The target was a B3/B4 tRNA-binding domain-containing protein from Lactobacillales, possibly a single domain of the full protein.

Target sequence: MELVVEERLKELGVSLAYTVVEFTNRAYSEAIWESLLNPLIAKIEAEDTIEMIKDNEKMIATKKAYRALGKDPARFRPSSDSLWRRVIQKKGLYQINDLVDVNNYFSLLYKLPFGSYDLAKIGDEITLTVGEAGESYAGIGKKAVNIENLLVLKDAEGPFGSPTSDSTRGMIGEETTQAILIGYVFNEMDVAGMQQEIKAAVEKYLQDCKVIQQAVI

The site included a loop carrying R75, F76 and R77, a helical stretch with S82, R85 and R86, and further loops around Y94, I140 to K143, and M171. The starting binder was an 89-residue minibinder with four helices and a C-terminal loop.

Starting binder sequence: ESIFFYYMDLYQEAETEEEMKEVRREFARELRRHIAAGEADAELAAKTLARLEALDEATGGNISADQFMDVLEDASVQQYPDHHGYILQ

Co-folded model of the target and the binder:
């Protein structure tokens, strides 16, 4: 896999931390939920408030990048904001599958947007760029998602994902055996430590897991 | 298609504060229609409308974009739980 961050996004301080895995996906893992998600959800429900989202440095940096590109983060929320709000409001998270559940765990833990994609469904050369006027992709529910001014991942076939909303192309399913997990980083932090935690978690909790590649770009 | 996704798209495409207010008003009217008609989503529509009315009272009619997006996202998740893993990724 080769990923590139477009130069103007690097100048805004945007980088990607990604992990490529081979594994066996499952619809549900008791270990992922009992060891990772449930303790984190319980901690957030006990300690966090909606007001904390506005003051969080990761959220501020993510939303500043959205506004610099001309995308309103109040109406086009980063997925990290949506996840954290839902848990604060005691609504829990839905069980999806092993890889997506791990993705959402790290997004919730680090307060960064994460996206996961099936490598069989996307190209091996990916660019983080900005959606152009008139561009869209098919979202959940089959409606076109307007990606103008939105951070997007593109391959040779076009845009397929963003930190706000994914397309149906590249979706993780129960049949997925090779995937990329992408974290969007908008400010300075211990990215190497995060990548080590991601590696340890996927090796421990994903069935038959082999980490093929990790990088920060 | 879900009225929650439909009004989310309209809200996201609104260009002015007045257009955003109109989307909220139209959404409230459509929720009432679904309740009165006994649509398949009538129970969820009633819960959503009650939340929206509580926000309207608490804010004196000045519901923020964050607050309205909360209403729409929560209803969407309840209606289509299988789809919502992707909104939250």
């Amino acid at each position: 896999m080769e990923l590139v961050v477009e130069e103007r996004l690097k100048e805004l301080g945007v980088s990607l931390a990604y992990t490529v895995v081979e594994f066996t996906n499952r619809a549900y893992s008791e270990a992922i939920w009992e060891s990772l998600l449930n303790p984190l959800i319980a901690k957030i429900e006990a300690e966090d408030t909606i007001e904390m989202i506005k003051d969080n440095e990761k959220m501020i940096a993510t939303k500043k990048a959205y506004r610099a590109l001309g995308k309103d983060p109040a109406r086009f929320r980063p997925s990290s904001d949506s996840l954290w709000r839902r848990v604060i409001q005691k609504k829990g998270l839905y069980q999806i599958n092993d890889l997506v559940d791990v993705n959402n765990y790290f997004s919730l833990l680090y307060k960064l947007p994460f996206g996961s994609y099936d490598l069989a469904k996307i190209g091996d050369e990916i660019t983080l760029t900005v959606g152009e006027a008139g561009e869209s992709y098919a979202g959940i529910g089959k409606k076109a998602v307007n990606i103008e001014n939105l951070l997007v991942l593109k391959d040779a076939e076009g845009p397929f994902g963003s930190p706000t909303s994914d397309s149906t192309r590249g979706m993780i399913g129960e049949e997925t055996t090779q995937a990329i997990l992408i974290g969007y980083v908008f400010n300075e932090m211990d990215v190497a430590g995060m990548q080590q935690e991601i590696k340890a978690a996927v090796e421990k909790y994903l069935q038959d897991c082999k980490v093929i590649q990790q990088a920060v770009i | 298609e879900s009225i929650f996704f439909y009004y989310m798209d309209l809200y996201q495409e609104a260009e002015t504060e007045e257009e955003m207010k109109e989307v909220r008003r139209e959404f409230a009217r459509e929720l009432r229609r679904h309740i009165a008609a006994g649509e398949a989503d009538a129970e969820l529509a009633a819960k959503t409308l009650a939340r929206l009315e509580a926000l309207d009272e608490a804010t004196g009619g000045n519901i923020s974009a964050d607050q309205f997006m909360d209403v729409l996202e929560d209803a969407s998740v309840q209606q289509y739980p299988d789809h919502h893993g992707y909104i939250l990724q």

All structures and binding outcomes here were computed, not measured. Each variant was built on and compared with the template, meaning the best design up to that point.

## Variant 1: Q12M

The predicted verdict on Q12M was reduced binding. In the binder's first helix, Q12 had hydrogen-bonded to the backbone of target R75 and packed against R75 and F76. Methionine kept only the F76 contact, and the pose shifted. Losing the polar side chain that anchored this loop probably contributed, and the starting design remained the template.

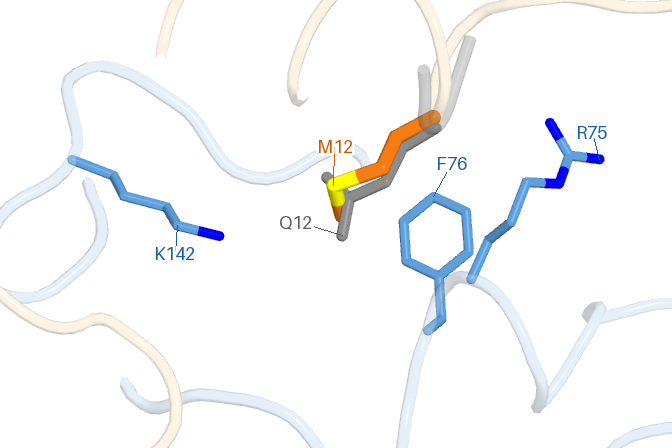
Q12M beside target R75, F76 and K142, with the old side chain in gray, the new one in orange and target residues in blue. Throughout, dashed lines are the polar contacts of just the one model drawn; the description keeps to bonds found in a majority of the models.

## Variant 2: G85S

Relative to the template, G85S gave an equivalent predicted binder. G85, in the binder's C-terminal loop, only grazed target I96 and N104, and serine was just as marginal against I140 and D166. Neither residue appeared to contribute much, and the change was not kept.

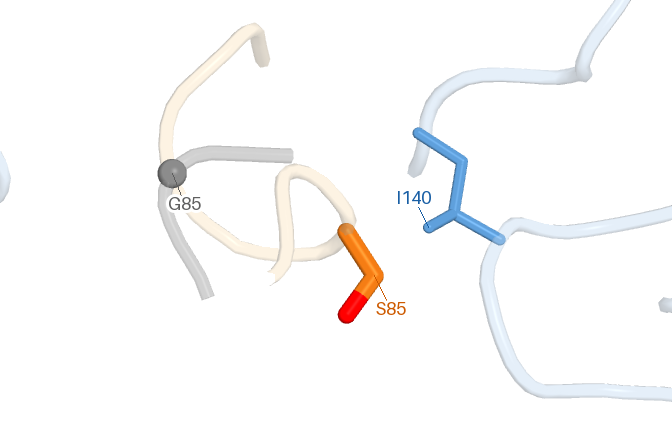
G85S near target I140, with the old binder laid onto the new pose.

## Variant 3: Y86Q

Once Y86Q was made, the binder was predicted to grip the target more tightly than the template did. Y86, in the same loop, had packed on target I140 and M171 and hydrogen-bonded to the backbone of I172. Glutamine kept that bond and the M171 contact but exchanged I140 for V100.

Its binder neighbors also gained packing: H83 on target M171, H84 on Y94 and I87 on I140. The slimmer side chain may have let the whole loop settle better. This variant became the template.

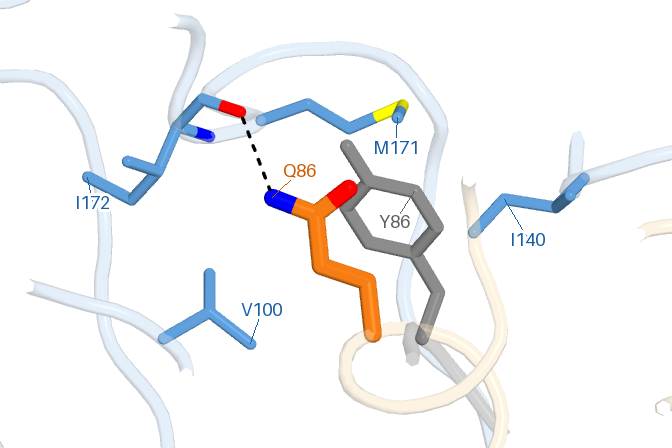
Y86Q among target V100, I140, M171 and I172.

## Variant 4: E39A

For E39A, the verdict was unchanged predicted binding. This binder loop position made no steady contact with the target as either glutamate or alanine, which probably explained why the charge was dispensable. The template kept E39.

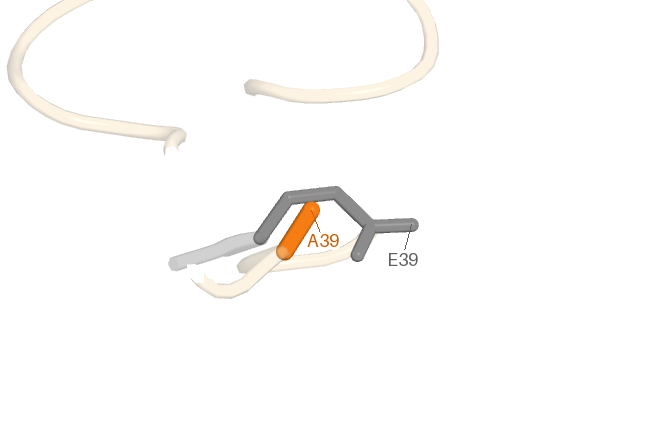
E39A, with no target residue close enough to be drawn.

## Variant 5: H83L

H83L left the binder about equal to the template in predicted binding. In the C-terminal loop, H83 had packed on target I140 and M171, whereas leucine reached only I140. Binder E1 gained a contact with target K143, and binder Y80 lost one with G141. These small exchanges may have canceled out, and the change was set aside.

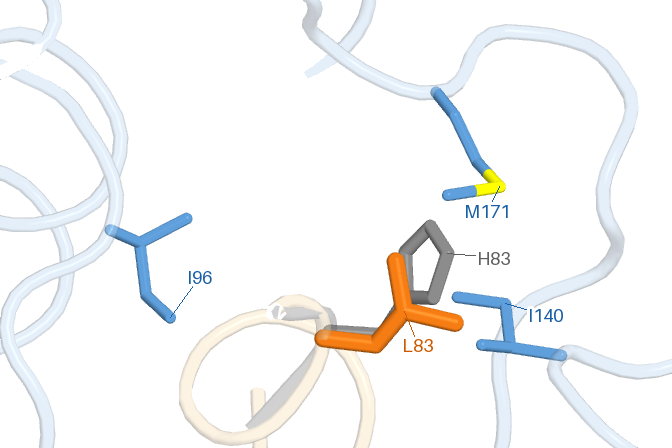
H83L near target I96, I140 and M171.

## Variant 6: Q12I

With Q12I in place, the binder was expected to hold the target far more loosely than the template did. Q12 had been hydrogen-bonded to target R75 through both its backbone and its side chain, while packing on R75 and F76. The variant could not be placed on the target with confidence, so its contacts were unknown. Like methionine, isoleucine has no side-chain hydrogen-bond donor, and its branching may also have fitted poorly. Q12 stayed.

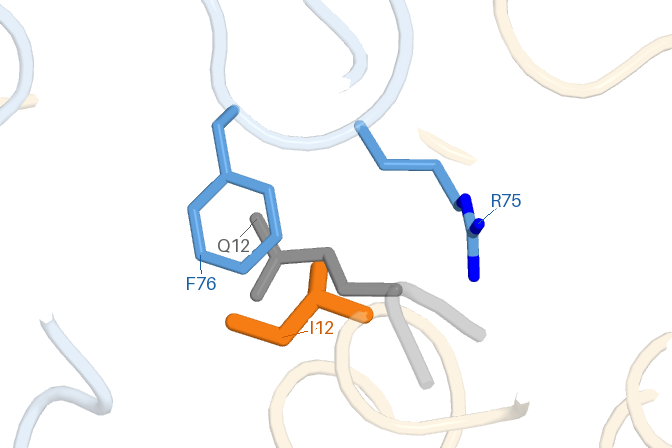
Q12I beside target R75 and F76.

## Variant 7: Q79E

The prediction for Q79E was essentially unchanged binding. Position 79, in the binder's fourth helix, had no lasting target contact before or after. The added negative charge found no partner despite the site's many basic residues, and it was not carried forward.

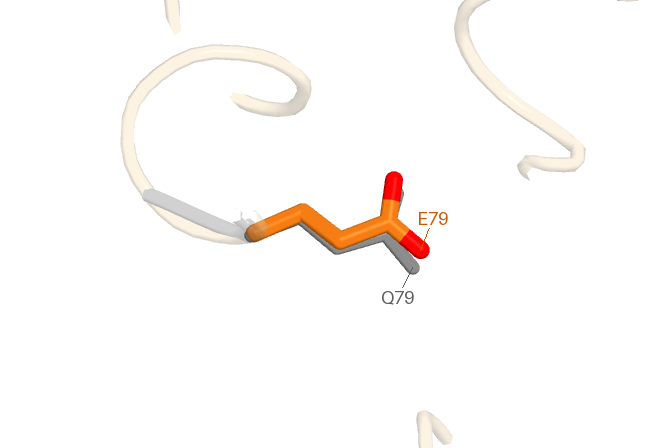
Q79E, with no target residue within drawing range.

## Variant 8: E1I

Compared with the template, E1I made a poorer predicted binder. The N-terminal glutamate had only brushed target G141 and K142, and isoleucine made no steady contact. Elsewhere, binder Q12 lost its backbone hydrogen bond to target R75 and binder Y80 left G141, although binder Q89 gained packing on D166. A loose attraction to the lysine-bearing loop may have been lost, but such faint contacts did not fully explain the result. E1 was retained.

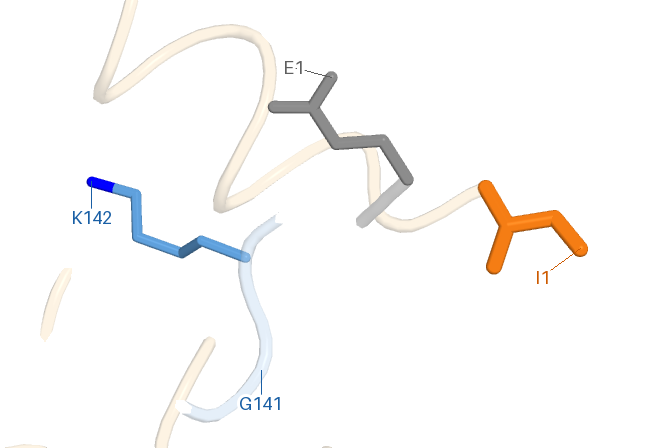
E1I near target G141 and K142.

## Variant 9: Q12R/R51Q

Once Q12R/R51Q was introduced, the modelled grip on the target was tighter than the template's. Arginine at binder position 12 preserved glutamine's hydrogen bonds to target R75 and its packing on R75 and F76, though it brought a positive charge near K142. In the third helix, R51Q removed a positive charge close to target K91, leaving only a glancing contact.

Binder E13 lost its hydrogen bond to target N146, and binder Q86 its packing on M171. Relief of repulsion at K91 was a plausible source of the gain, but neither change was tested alone. Both entered the template.

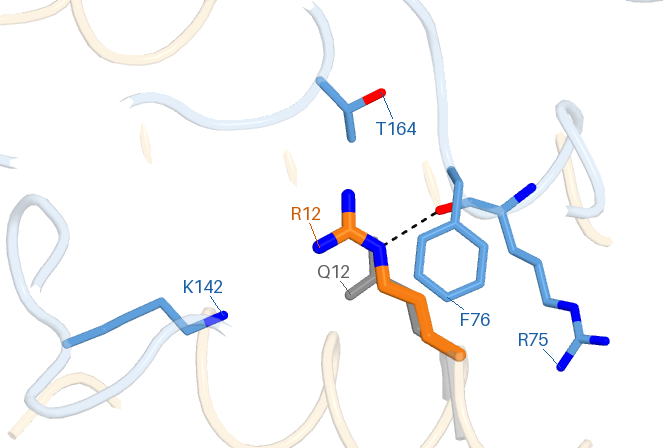
Q12R with target R75, F76, K142 and T164.

## Variant 10: E73K

The computed verdict on E73K was greatly reduced binding. E73, in the binder's fourth helix, had packed on target R77, formed a salt bridge with it and hydrogen-bonded to S82. Lysine scarcely touched either residue, and binder D74 also lost its salt bridge to target R86. Reversing the charge against this arginine-rich surface was the likely cause. The template was unchanged.

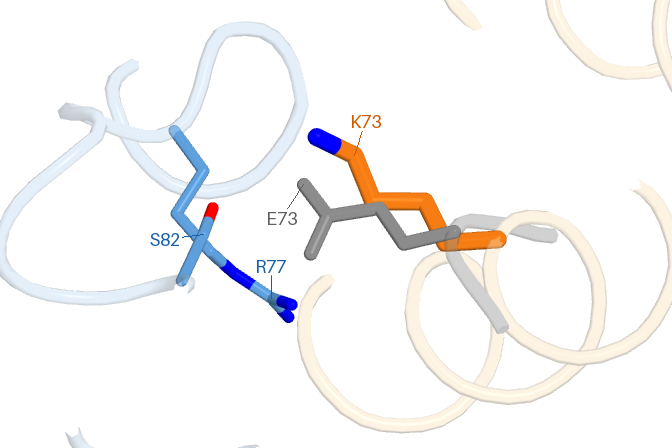
E73K facing target R77 and S82.

## Variant 11: R12A/D70W

Relative to the template, R12A/D70W made a much poorer predicted binder. Alanine at position 12 touched only target F76, and binder Y11 and M20 lost their hold on R75 as well. In the fourth helix, D70 had formed a salt bridge with target R77 and a hydrogen bond with target Q89. Tryptophan kept a bond to Q89 and spread across R77, S82, R85 and R86, but could not supply the salt bridge.

The broader packing did not rescue the variant, though the loss could not be assigned to either change alone. Neither was kept.

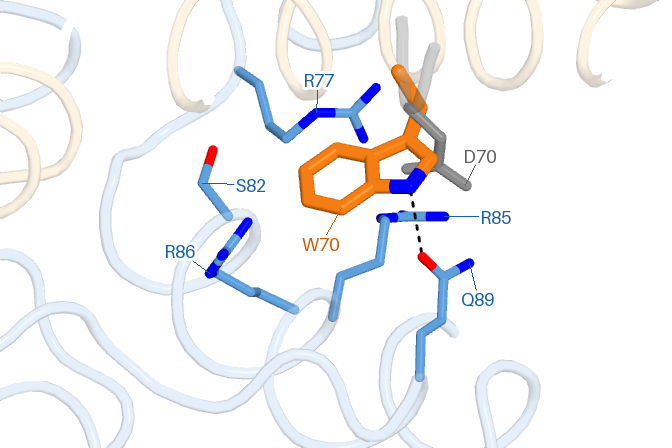
D70W against target R77, S82, R85, R86 and Q89.

## Variant 12: E73Q/P81T

With E73Q/P81T, the binder was predicted to grip far more loosely than the template. Glutamine at position 73 still hydrogen-bonded to target R77, but the salt bridge, the packing and the bond to S82 were gone. In the C-terminal loop, P81 had rested on target Y94, while threonine made no steady contact, and binder H83 and H84 lost packing on target I140 and L93, respectively. The result was consistent with a need for negative charge at 73, although losing the rigid proline may also have mattered. Both changes were dropped.

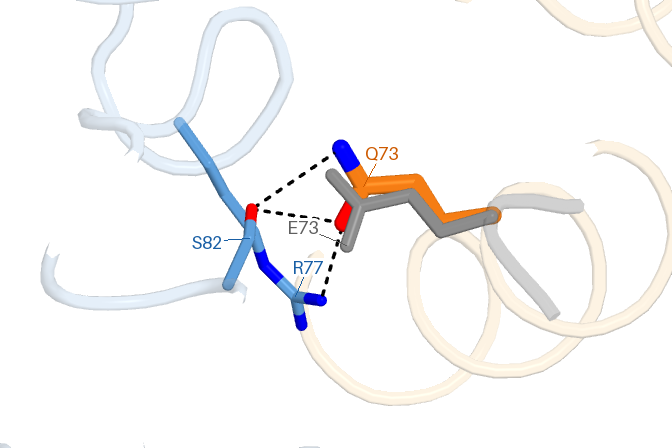
E73Q beside target R77 and S82.

## Variant 13: H84W

The verdict on H84W was little change in predicted binding. Binder H84 had packed on target R86, L93 and Y94. Tryptophan kept L93 and Y94, traded R86 for L83 and I96, and hydrogen-bonded to the Y94 backbone. This largely hydrophobic patch evidently had room for the larger ring, but the contacts did not explain why it brought no gain. H84 stayed in the template.

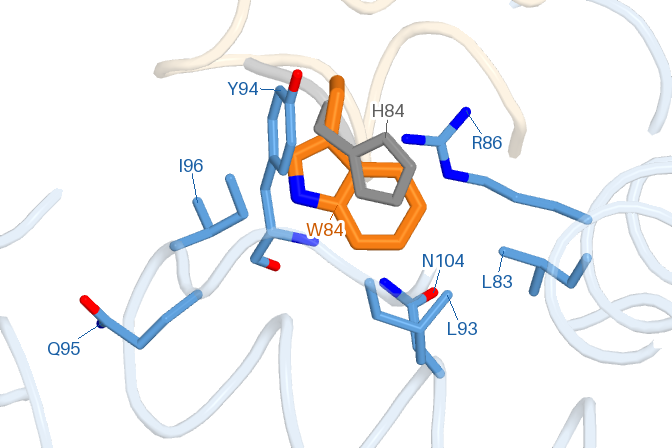
H84W among target L83, R86, L93, Y94, I96 and N104.

## Variant 14: D9S

Against the template, D9S gave a better predicted binder. D9, in the first helix, had formed a salt bridge with target K142, whereas serine simply packed against that lysine. Binder E1 gained packing on target K143, and binder E13 recovered its hydrogen bond to N146. The smaller, neutral residue may have let the helix sit more favorably along this loop, outweighing the lost salt bridge. This variant became the template.

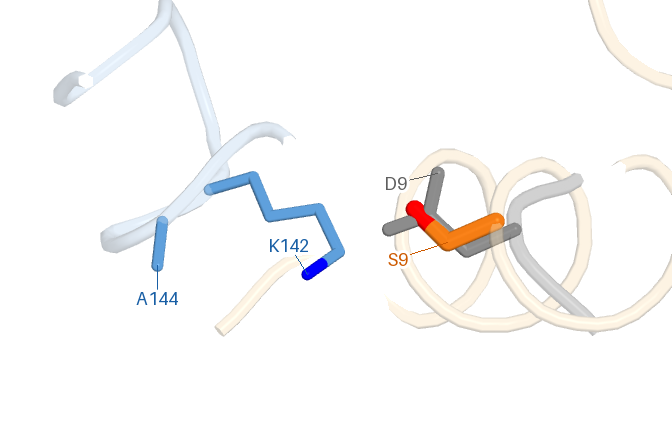
D9S near target K142 and A144.

## Variant 15: S9E/M69W

After S9E/M69W, the expected grip was far looser than the template's. Glutamate at position 9 left target K142 and only skimmed V145 and N146. In the fourth helix, M69 had packed on target R75, and tryptophan extended this to R77. However, binder E73 lost its packing on R77, E13 its bond to target N146, and Q86 its contact with target V100. Either larger side chain could have disturbed the fit, and neither was carried forward.

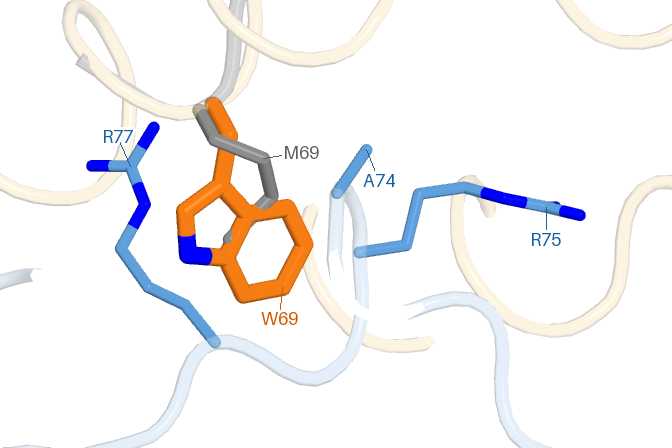
M69W beside target A74, R75 and R77.

## Variant 16: F5L/E73R

The predicted verdict on F5L/E73R was sharply reduced binding. F5, in the first helix, had lain across target I140, G141 and K142, while leucine made only a faint contact with K143. Arginine at position 73 replaced the salt bridge to target R77 with a like charge close by, and binder D74 again lost its bridge to target R86. Given the E73K result, charge reversal probably accounted for much of the drop, leaving the cost of F5L unresolved. The template stood.

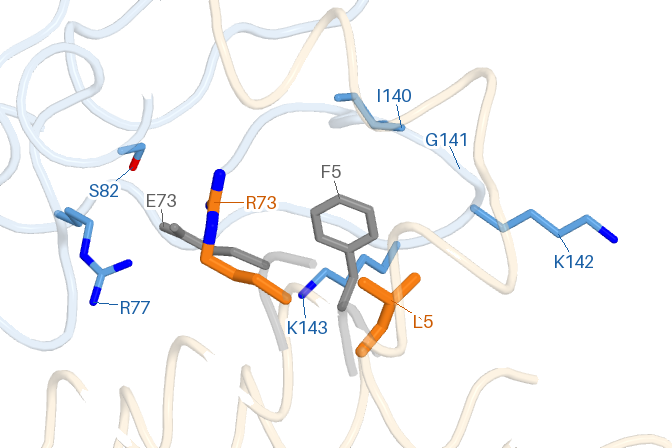
F5L/E73R with target R77, S82, I140, G141, K142 and K143.

## Variant 17: V77Y

Relative to the template, V77Y made a weaker predicted binder. V77, in the fourth helix, had been in light contact with target R86 and Y94, and tyrosine packed on R86. Binder Q89 exchanged its side-chain hydrogen bond to target D166 for one between the backbones. The bulky ring may have nudged the C-terminal loop, but the contacts offered no clear explanation. V77 was retained.

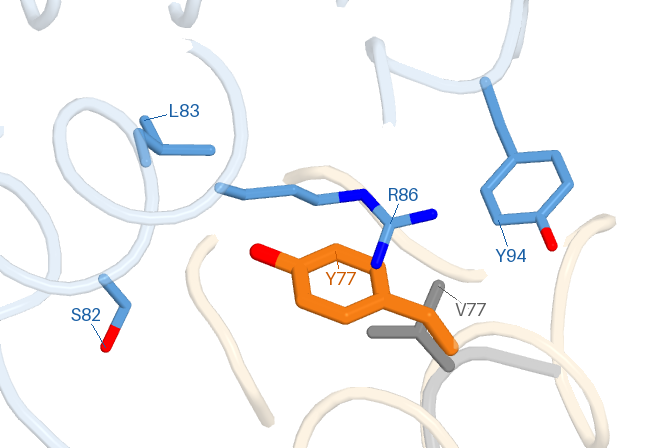
V77Y near target S82, L83, R86 and Y94.

## The resulting design

The best design was variant 14, which carried D9S/Q12R/R51Q/Y86Q. It was predicted to bind far better than the starting design, with a confidently modelled interface.

Final binder sequence: ESIFFYYMSLYREAETEEEMKEVRREFARELRRHIAAGEADAELAAKTLAQLEALDEATGGNISADQFMDVLEDASVQQYPDHHGQILQ

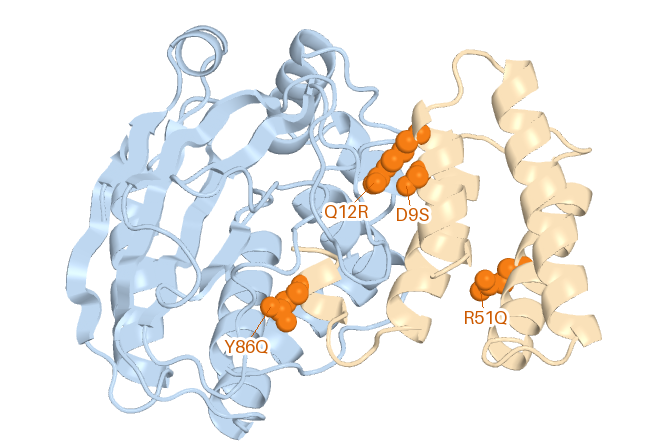
The whole final complex, with the target in pale blue, the binder in pale orange and side chains that differ from the start as orange spheres.

## What the target wanted

The predictions favored an acidic fourth helix facing the target's basic surface. Binder D66, D70 and E73 formed salt bridges with target R77, D70 also with R85, and D74 with R86 and K91. The evidence was strongest for glutamate at 73, since every variant that neutralized or reversed it fared far worse.

At binder position 12, the predictions favored a long hydrogen-bond donor, glutamine or arginine, able to reach the backbone of target R75 and pack on F76. Binder Y11, M20 and M69 also packed on R75. Along the target's I140 to K143 loop, the best design had binder F5 and a small, neutral serine at 9, which outperformed aspartate.

The binder's C-terminal loop covered target L83, Y94, V100, I140 and M171. Glutamine was favored over tyrosine at 86, while 83, 84 and 85 tolerated the substitutions tried without gain, as did the non-contacting positions 39 and 79.

The predictions argued against nonpolar residues at binder position 12, isoleucine at 1, tyrosine at 77 and positive charge facing target R77. With less certainty, because these came from paired changes, they also disfavored positive charge near target K91 and tryptophan at binder positions 69 or 70.